The binder covers a largely hydrophobic, methionine-rich surface on a STAS domain-containing protein from Thalassotalea euphylliae. Parts of two helices form this surface, with strand residues alongside and loops that carry charged and polar groups.

Target sequence: MFKAHCDYEISISDSIMYTTMRGVWNVEGVQQYFEDIKLKAEFVRHQPWVRIADTLEFEGGAMELMDALKEIQAWSLSNNCRYLFLVAPKPMNKTILDMHQATYENMKYVYSMEEAVSQAKAILKEK

Starting minibinder, 65 residues: MMIINLTNEDFKGFRENQIYLFLLKDTFTPEQLAEITFIVEATGETYTVDELQELHREYIEERRQ

Predicted structure:
Amino acid sequence: MFKAHCDYEISISDSIMYTTMRGVWNVEGVQQYFEDIKLKAEFVRHQPWVRIADTLEFEGGAMELMDALKEIQAWSLSNNCRYLFLVAPKPMNKTILDMHQATYENMKYVYSMEEAVSQAKAILKEK
Amino acid sequence: MMIINLTNEDFKGFRENQIYLFLLKDTFTPEQLAEITFIVEATGETYTVDELQELHREYIEERRQ
Repeated sequence: MFKAHCDYEISISDSIMYTTMRGVWNVEGVQQYFEDIKLKAEFVRHQPWVRIADTLEFEGGAMELMDALKEIQAWSLSNNCRYLFLVAPKPMNKTILDMHQATYENMKYVYSMEEAVSQAKAILKEK
Repeated sequence: MMIINLTNEDFKGFRENQIYLFLLKDTFTPEQLAEITFIVEATGETYTVDELQELHREYIEERRQ
């Protein structure tokens, strides 16, 4: 229970960091993930980059994870990340989604990897 | 006070995937969340955010044995 519990992959292509999260996580797992993201970000952080986080198989964990996950994106924005796309399994409640999209300039939920990649490339093209 | 209507698919999403709960907590302040009532359209059953979170935790526990 106190060991890191997390299942993820991280890859980088064309200034896009692709992360995939699976299963149930603990805070130690999020900390390990964050350390690996910082290490991998060394390949991109000196120019504009985008993160696409695939959460289709992510099952969550305690709500304390949310603060730890927010620290990852705060760090990323301070290190030249321009956007976070969260790939979610299905369109979410329209009322909630509309309010979220009106609130955040640098984060968006999308419902396919294809949509995420298309928008990430557009952002990086329009520096 | 705010009422948010949930389709069956919305409700299934909150139960089965924590990203839906993260969306809620990213979107609303704690004070706003405390004032929301979620109503499942098909049944008329109501839930608070805390009750949705408990349903998700129970779902995860059942799957992990």

The binder's second helix lies against the target's Met63, Met66, Met92, Ile96 and Tyr109. Its first helix meets the target loop from Pro89 to Asn93, and its fourth reaches the target's Glu59. All structures and binding effects described here come from computation, not experiment. Each design mutates the best binder so far, called the working design, and is compared with it.

## Design 1: position 22

Relative to the starting binder, phenylalanine 22 to methionine strengthens the predicted association with the target. In the binder's second helix, Phe22 rests against the target's Phe58, Met63, Met66 and Leu69, whereas Met22 keeps only Met66. A flexible side chain may fit here more easily than a rigid ring, though the reduced contact does not itself explain the gain. This becomes the working design.

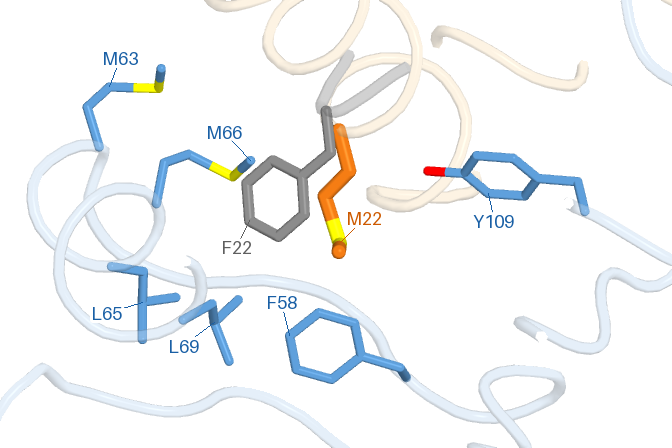
Phenylalanine 22 to methionine, with the old side chain in gray, the new one in orange and target residues, including Phe58, Met63, Met66 and Leu69, in blue. Each close-up shows one of several predicted models, with close polar atoms joined by dashes; the description keeps to bonds found in a majority of the models.

## Design 2: position 25

Lysine 25 to tyrosine probably boosts affinity, according to the model. Further along the same helix, Lys25 touches the target's Met63. Tyr25 instead lies against the target's Met66 and hydrogen-bonds through its backbone to the target's Lys70. An aromatic ring plausibly suits this methionine surface better than a charged side chain. The mutation is kept.

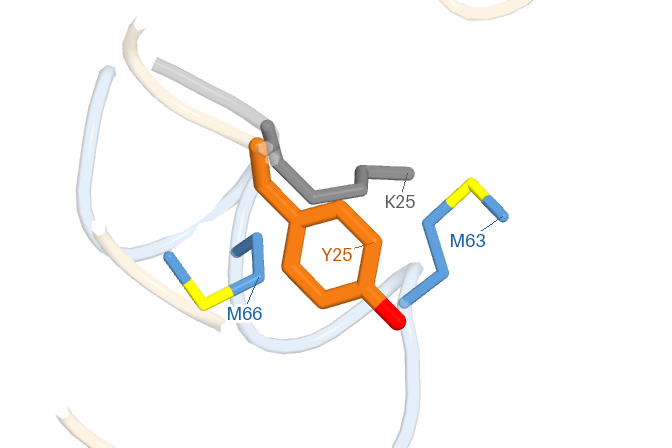
Lysine 25 to tyrosine, beside the target's Met63 and Met66.

## Design 3: positions 18 and 20

Together, glutamine 18 to alanine and tyrosine 20 to histidine are predicted to benefit binding. Both sit early in the second helix. Ala18 keeps the target's Phe58 and Glu59 but gives up Gly60. His20 stays on the target's Met92, losing the tyrosine's packing and hydrogen bond with Pro91. Smaller side chains may settle more easily against these loops, but neither mutation can be credited alone. Both are carried forward.

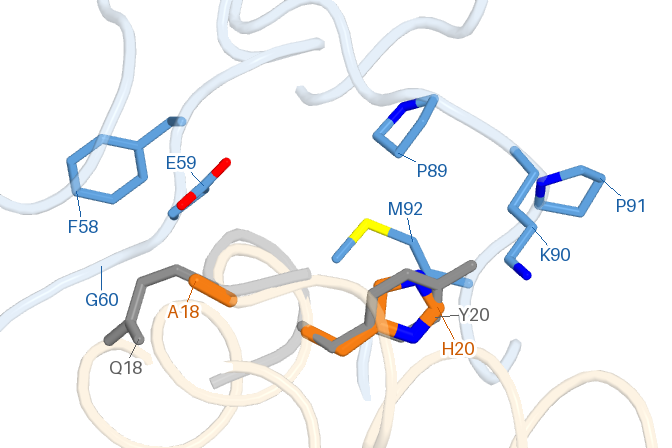
Glutamine 18 to alanine and tyrosine 20 to histidine, with the target's Phe58 to Gly60 and Pro89 to Met92.

## Design 4: position 17

Compared with the working design, asparagine 17 to isoleucine greatly weakens the modelled association. Asn17, in the loop before the second helix, touches the target's Pro89, while Ile17 finds no lasting partner. The binder's Ile19 also loses the target's Thr55, Pro89 and Tyr109, and new contacts form elsewhere. A branched hydrophobic residue may reshape this turn and displace the helix. Asn17 stays.

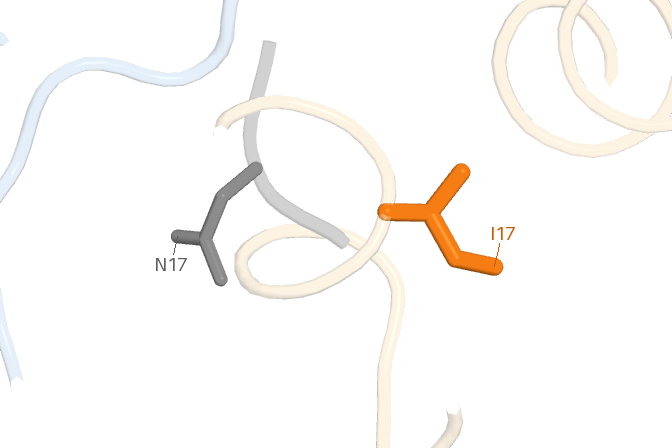
Asparagine 17 to isoleucine, with the old binder laid onto the new pose and no target residue close enough to be drawn.

## Design 5: position 18

In the model, alanine 18 to aspartate probably lowers affinity. Ala18 touches the target's Phe58 and Glu59, whereas Asp18 leaves Phe58 for Glu59 and Gly60. The likely costs are the lost hydrophobic contact and a negative charge placed near an acidic loop residue. The working design keeps alanine.

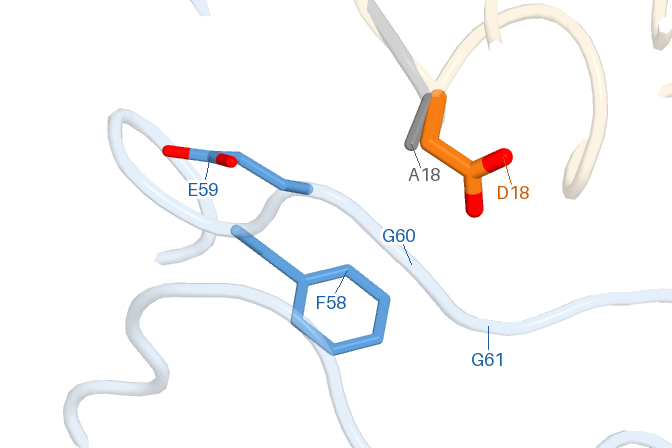
Alanine 18 to aspartate, beside the target's Phe58, Glu59, Gly60 and Gly61.

## Design 6: positions 38 and 56

Applied together, phenylalanine 38 to aspartate and histidine 56 to lysine are predicted to be severely detrimental to binding. Phe38, in the binder's second strand, only grazes the target's Ile96. His56, in the fourth helix, hydrogen-bonds to the backbone of the target's Glu59. The mutant cannot be placed reliably on the target, so its contacts are unknown and the two effects cannot be separated. Neither mutation is kept.

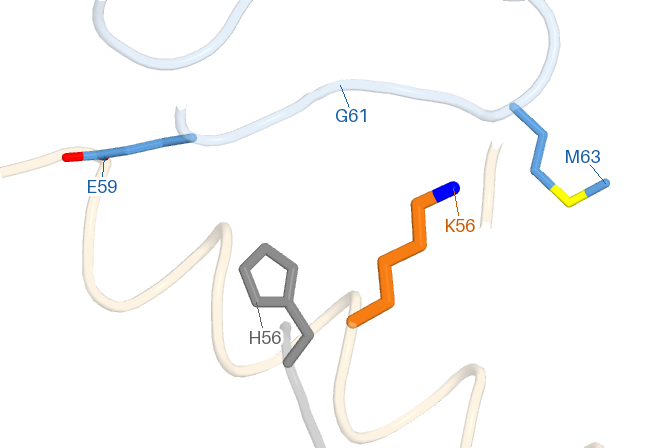
Histidine 56 to lysine near the target's Glu59, Gly61 and Met63, with the variant laid onto the earlier design's pose.

## Design 7: position 38

Against the working design, phenylalanine 38 to alanine sharply weakens the predicted association. Again no dependable binding arrangement emerges, this time with the binder's His56 intact. Losing a faint contact with the target's Ile96 hardly explains so much. The ring more likely supports the binder's own fold, which would fit both the alanine and aspartate results. Phe38 remains.

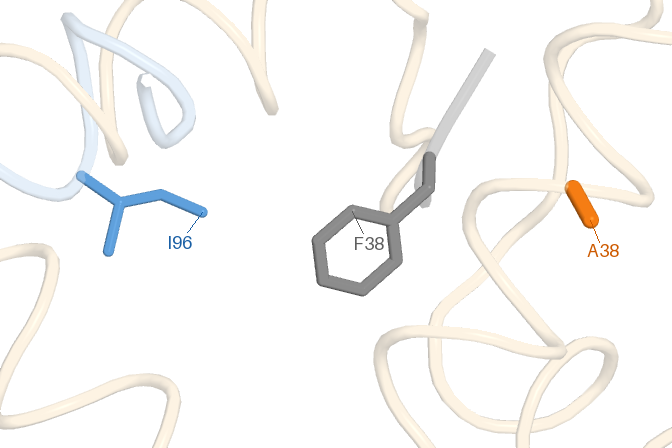
Phenylalanine 38 to alanine near the target's Ile96, with the variant laid onto the earlier design's pose.

## Design 8: positions 10 and 26

Aspartate 10 to glutamate with aspartate 26 to methionine probably lowers the modelled affinity. In the first helix, Glu10 preserves the hydrogen bond to the target's Asn93 and adds contact with Pro91. In the second, Asp26 forms a salt bridge with the target's Lys70 and side-chain hydrogen bonds with His100 and Tyr104. Met26 trades these for packing against the target's Lys70, Tyr104 and Met107. The lost polar network is the likelier cause, though it is not isolated. Both aspartates stay.

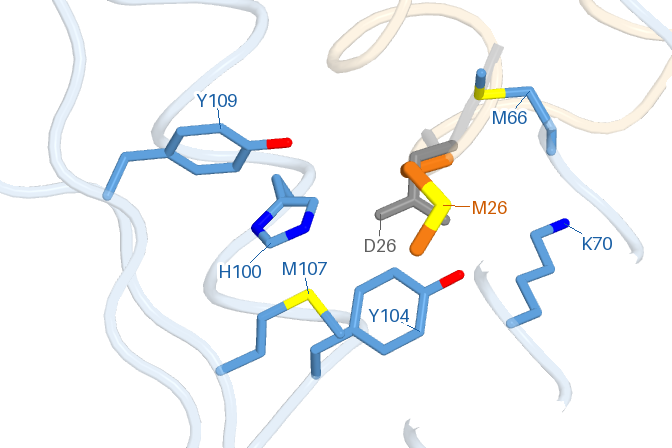
Aspartate 26 to methionine, among the target's Met66, Lys70, His100, Tyr104 and Met107.

## Design 9: positions 9 and 18

Glutamate 9 to glycine combined with alanine 18 to aspartate is predicted to harm binding. Glu9, in the first helix, only brushes the target's Lys90 and Pro91, and Gly9 brushes Pro91 alone. Asp18 again leaves the target's Phe58, now touching Gly60 and hydrogen-bonding to the Gly61 backbone. Since Asp18 is unfavorable by itself, it could account for the result without any cost from the glycine. Both mutations are dropped.

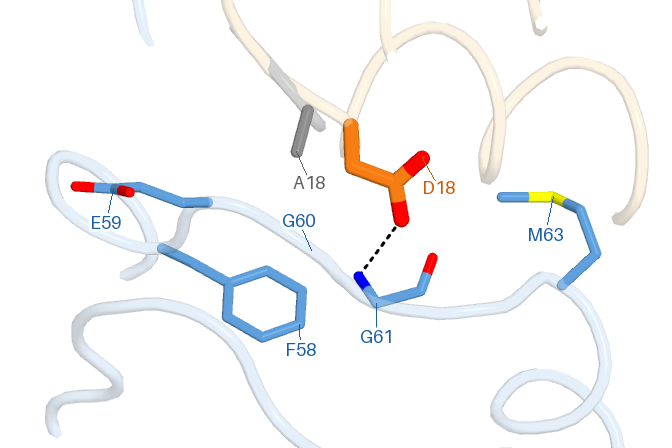
Alanine 18 to aspartate, with the target's Phe58 to Gly61 and Met63.

## Design 10: positions 12 and 20

Relative to the working design, lysine 12 to aspartate with histidine 20 to lysine weakens the computed association. Lys12, in the first helix, is only marginally in contact with the target's Lys90, and Asp12 has no consistent partner. Lys20 retains the target's Met92 and adds Pro89 and a hydrogen bond to the Pro91 backbone. These contacts do not explain the decline, although a positive charge near the target's Lys90 may contribute. The working design is unchanged.

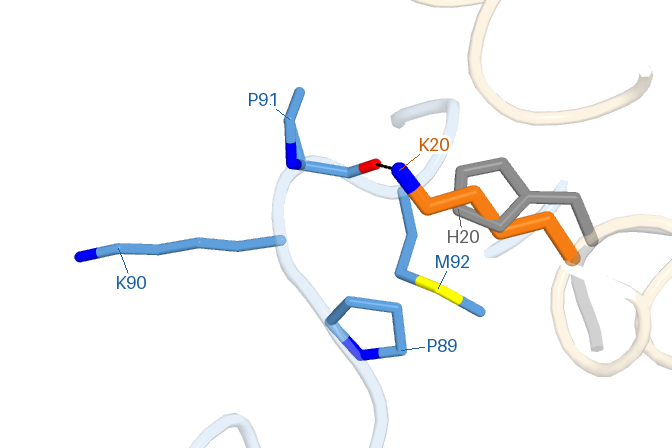
Histidine 20 to lysine, beside the target's Pro89, Lys90, Pro91 and Met92.

## Design 11: positions 19 and 27

The model suggests that isoleucine 19 to tyrosine with threonine 27 to leucine lowers affinity. Both lie in the second helix. Ile19 nestles among the target's Thr55, Pro89, Met92 and Tyr109. Tyr19 hydrogen-bonds to the backbone of the target's Thr55 and Leu56 but loses Tyr109. Leu27 keeps the target's Met99 and His100 but loses Ile96, as does the binder's Phe28. The larger side chains may keep the helix from seating closely, and neither is adopted.

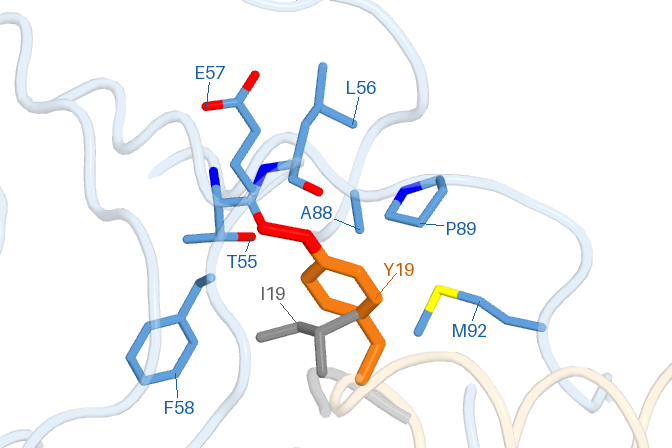
Isoleucine 19 to tyrosine, with the target's Thr55, Leu56, Ala88, Pro89 and Met92.

## Design 12: position 23

In this binder, leucine 23 to methionine is predicted to be roughly neutral for binding. From the middle of the second helix, either side chain contacts the target's Met92, Ile96, Leu97, His100 and Tyr109. This pocket appears to accept hydrophobic residues of similar size. With no clear gain, Leu23 stays.

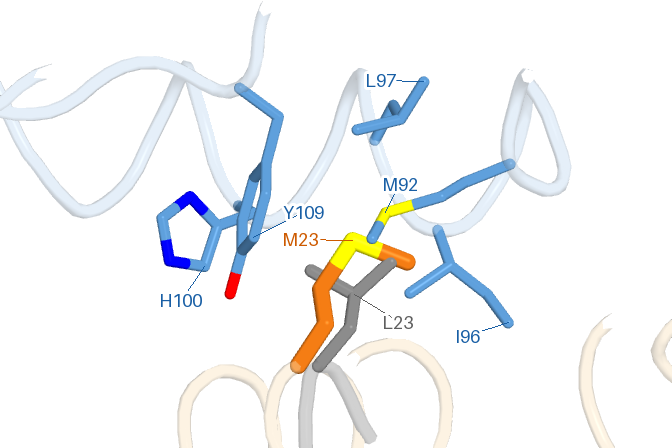
Leucine 23 to methionine, among the target's Met92, Ile96, Leu97, His100 and Tyr109.

## Design 13: positions 10 and 12

Compared with the working design, aspartate 10 to asparagine with lysine 12 to glutamate strengthens the predicted association. Asn10 preserves the hydrogen bond to the target's Asn93, and Glu12, like the lysine, only skims the target's Lys90. The gains appear nearby, where the binder's Glu16 forms a salt bridge with that lysine and His20 hydrogen-bonds to its backbone. Rearranging the first helix's charges may help it approach this loop, though the credit belongs to the pair. Both mutations join the working design.

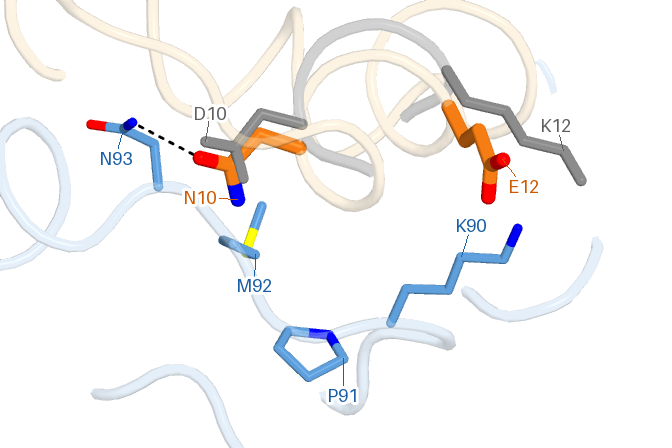
Aspartate 10 to asparagine and lysine 12 to glutamate, beside the target's Lys90 to Asn93.

## Design 14: position 20

Per the model, histidine 20 to phenylalanine probably lowers affinity a great deal. Phe20 spreads over the target's Pro89 to Met92 but loses histidine's hydrogen bond to the Lys90 backbone. The binder's Asn10 also loses its hydrogen bond to the target's Asn93, and Ile19 leaves the target's Met92. The bulkier nonpolar ring seems to disturb its neighbors. His20 is retained.

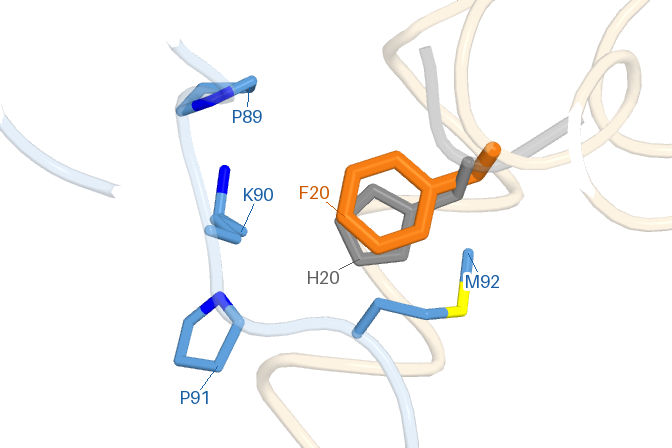
Histidine 20 to phenylalanine, against the target's Pro89 to Met92.

## Design 15: position 20

Histidine 20 to arginine is predicted to be strongly detrimental to binding. Arg20 touches the target's Pro89 and Met92 and hydrogen-bonds to the backbone of Lys90 and Pro91. However, the salt bridges from the binder's Glu16 and Asp26 to the target's Lys90 and Lys70 disappear. Hydrogen bonding alone is evidently insufficient, and the tyrosine, lysine, phenylalanine and arginine designs together suggest that this site prefers a compact polar residue. His20 stays.

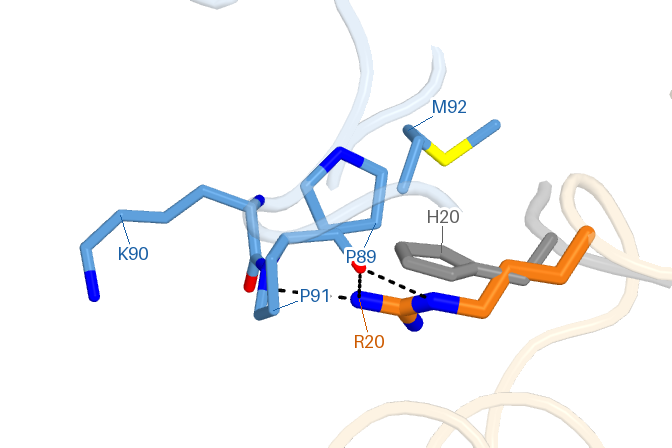
Histidine 20 to arginine, beside the target's Pro89 to Met92.

## Design 16: position 19

Relative to the working design, isoleucine 19 to tyrosine on its own greatly weakens the modelled association. Tyr19 keeps the target's Thr55 and Tyr109 and reaches Leu86, but gives up Ala88 and Met92. Further along the helix, the binder's Tyr25 and Thr27 lose the target's Met66 and Ile96, respectively. As in design 11, the ring seems too large to let the helix sit properly. Ile19 remains.

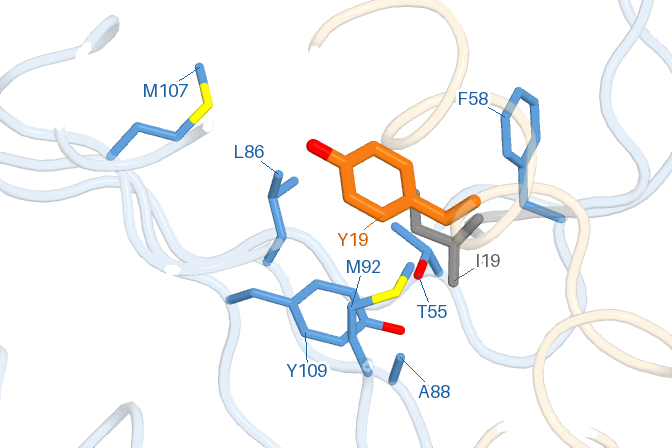
Isoleucine 19 to tyrosine, among the target's Thr55, Leu86, Ala88, Met92 and Tyr109.

## Design 17: positions 23 and 64

Leucine 23 to glutamine with arginine 64 to glutamine probably causes a large drop in computed affinity. Gln23 puts a polar amide into the largely hydrophobic pocket and loses the target's Leu97. In the fourth helix, Gln64 gives up arginine's salt bridge with the target's Glu59 and only grazes Val24. Either change could be costly, and the design does not distinguish them. Both are discarded.

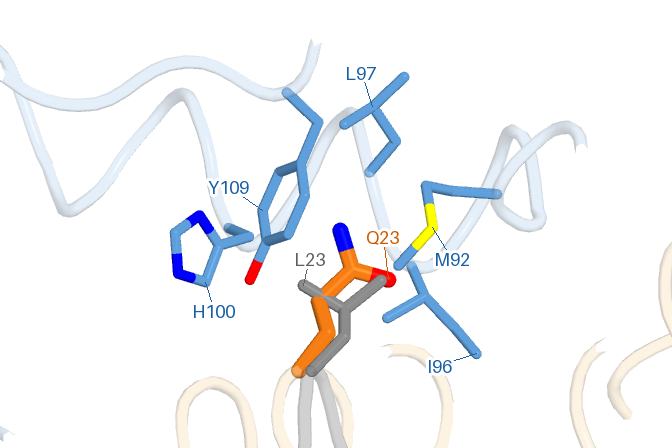
Leucine 23 to glutamine, among the target's Met92, Ile96, Leu97, His100 and Tyr109.

## Design 18: positions 10 and 16

Applied to this binder, asparagine 10 to glutamine with glutamate 16 to glutamine is predicted to impair binding. Gln10 still hydrogen-bonds to the target's Asn93 and extends over Pro91 and Met92. Gln16, late in the first helix, loses the salt bridge with the target's Lys90 and finds no replacement. The salt bridge from the binder's Arg64 to the target's Glu59 also disappears. Lost charge pairing is a plausible cause, though the longer Gln10 may contribute. Neither mutation is kept.

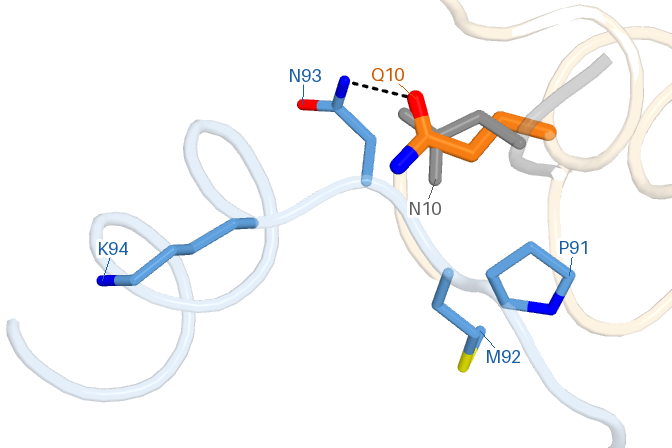
Asparagine 10 to glutamine, beside the target's Pro91 to Lys94.

## Design 19: positions 17 and 50

Against the working design, asparagine 17 to histidine with aspartate 50 to alanine strengthens the predicted association. His17 keeps the target's Pro89 and adds Lys90, so a flat polar ring may suit this turn where isoleucine does not. Position 50, in the fourth helix, makes no lasting target contact with either side chain, although alanine could stabilize that helix. The mutations are not tested separately, and both are kept.

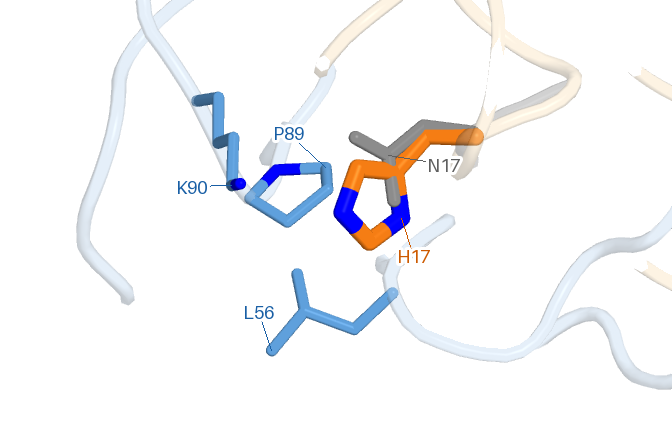
Asparagine 17 to histidine, with the target's Leu56, Pro89 and Lys90.

## The resulting binder

Design 19 is the best overall, with a confidently modelled interface and far better predicted binding than the start. It carries Asn10, Glu12, His17, Ala18, His20, Met22, Tyr25 and Ala50.

Final sequence: MMIINLTNENFEGFREHAIHLMLLYDTFTPEQLAEITFIVEATGETYTVAELQELHREYIEERRQ

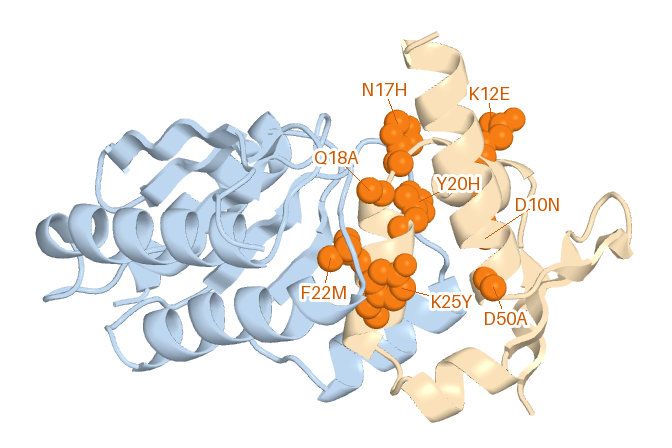
The whole final complex, with the target in pale blue, the binder in pale orange and side chains that differ from the start as orange spheres.

## What this target wants

The predictions favor a closely seated second helix with moderately sized hydrophobic side chains. Binder position 19 suits isoleucine against the target's Thr55, Met92 and Tyr109, and position 23 takes leucine or methionine in the pocket around the target's Ile96 and Leu97. The binder's Met22 and Tyr25 cover the patch formed by the target's Phe58, Met63 and Met66, while its Thr27 and Phe28 cover the target's Ile96 and Met99.

Around this center, the favored designs keep the binder's Glu16, Asp26 and Arg64 paired with the target's Lys90, Lys70 and Glu59, respectively, and Asn10 hydrogen-bonded to the target's Asn93. Histidines at binder positions 17 and 20 meet the target's Pro89 to Met92 loop, and a small, uncharged Ala18 lies by the target's Phe58. Support for most of these choices comes from paired mutations, so their individual worth is less certain.

Single mutations argue against isoleucine at binder position 17, aspartate at 18, tyrosine at 19, and phenylalanine or arginine at 20. The predictions also favor keeping the binder's Phe38, which probably supports the fold. Extra contacts at one position are a poor guide here, because a side chain that gains them can cost the binder packing or salt bridges elsewhere.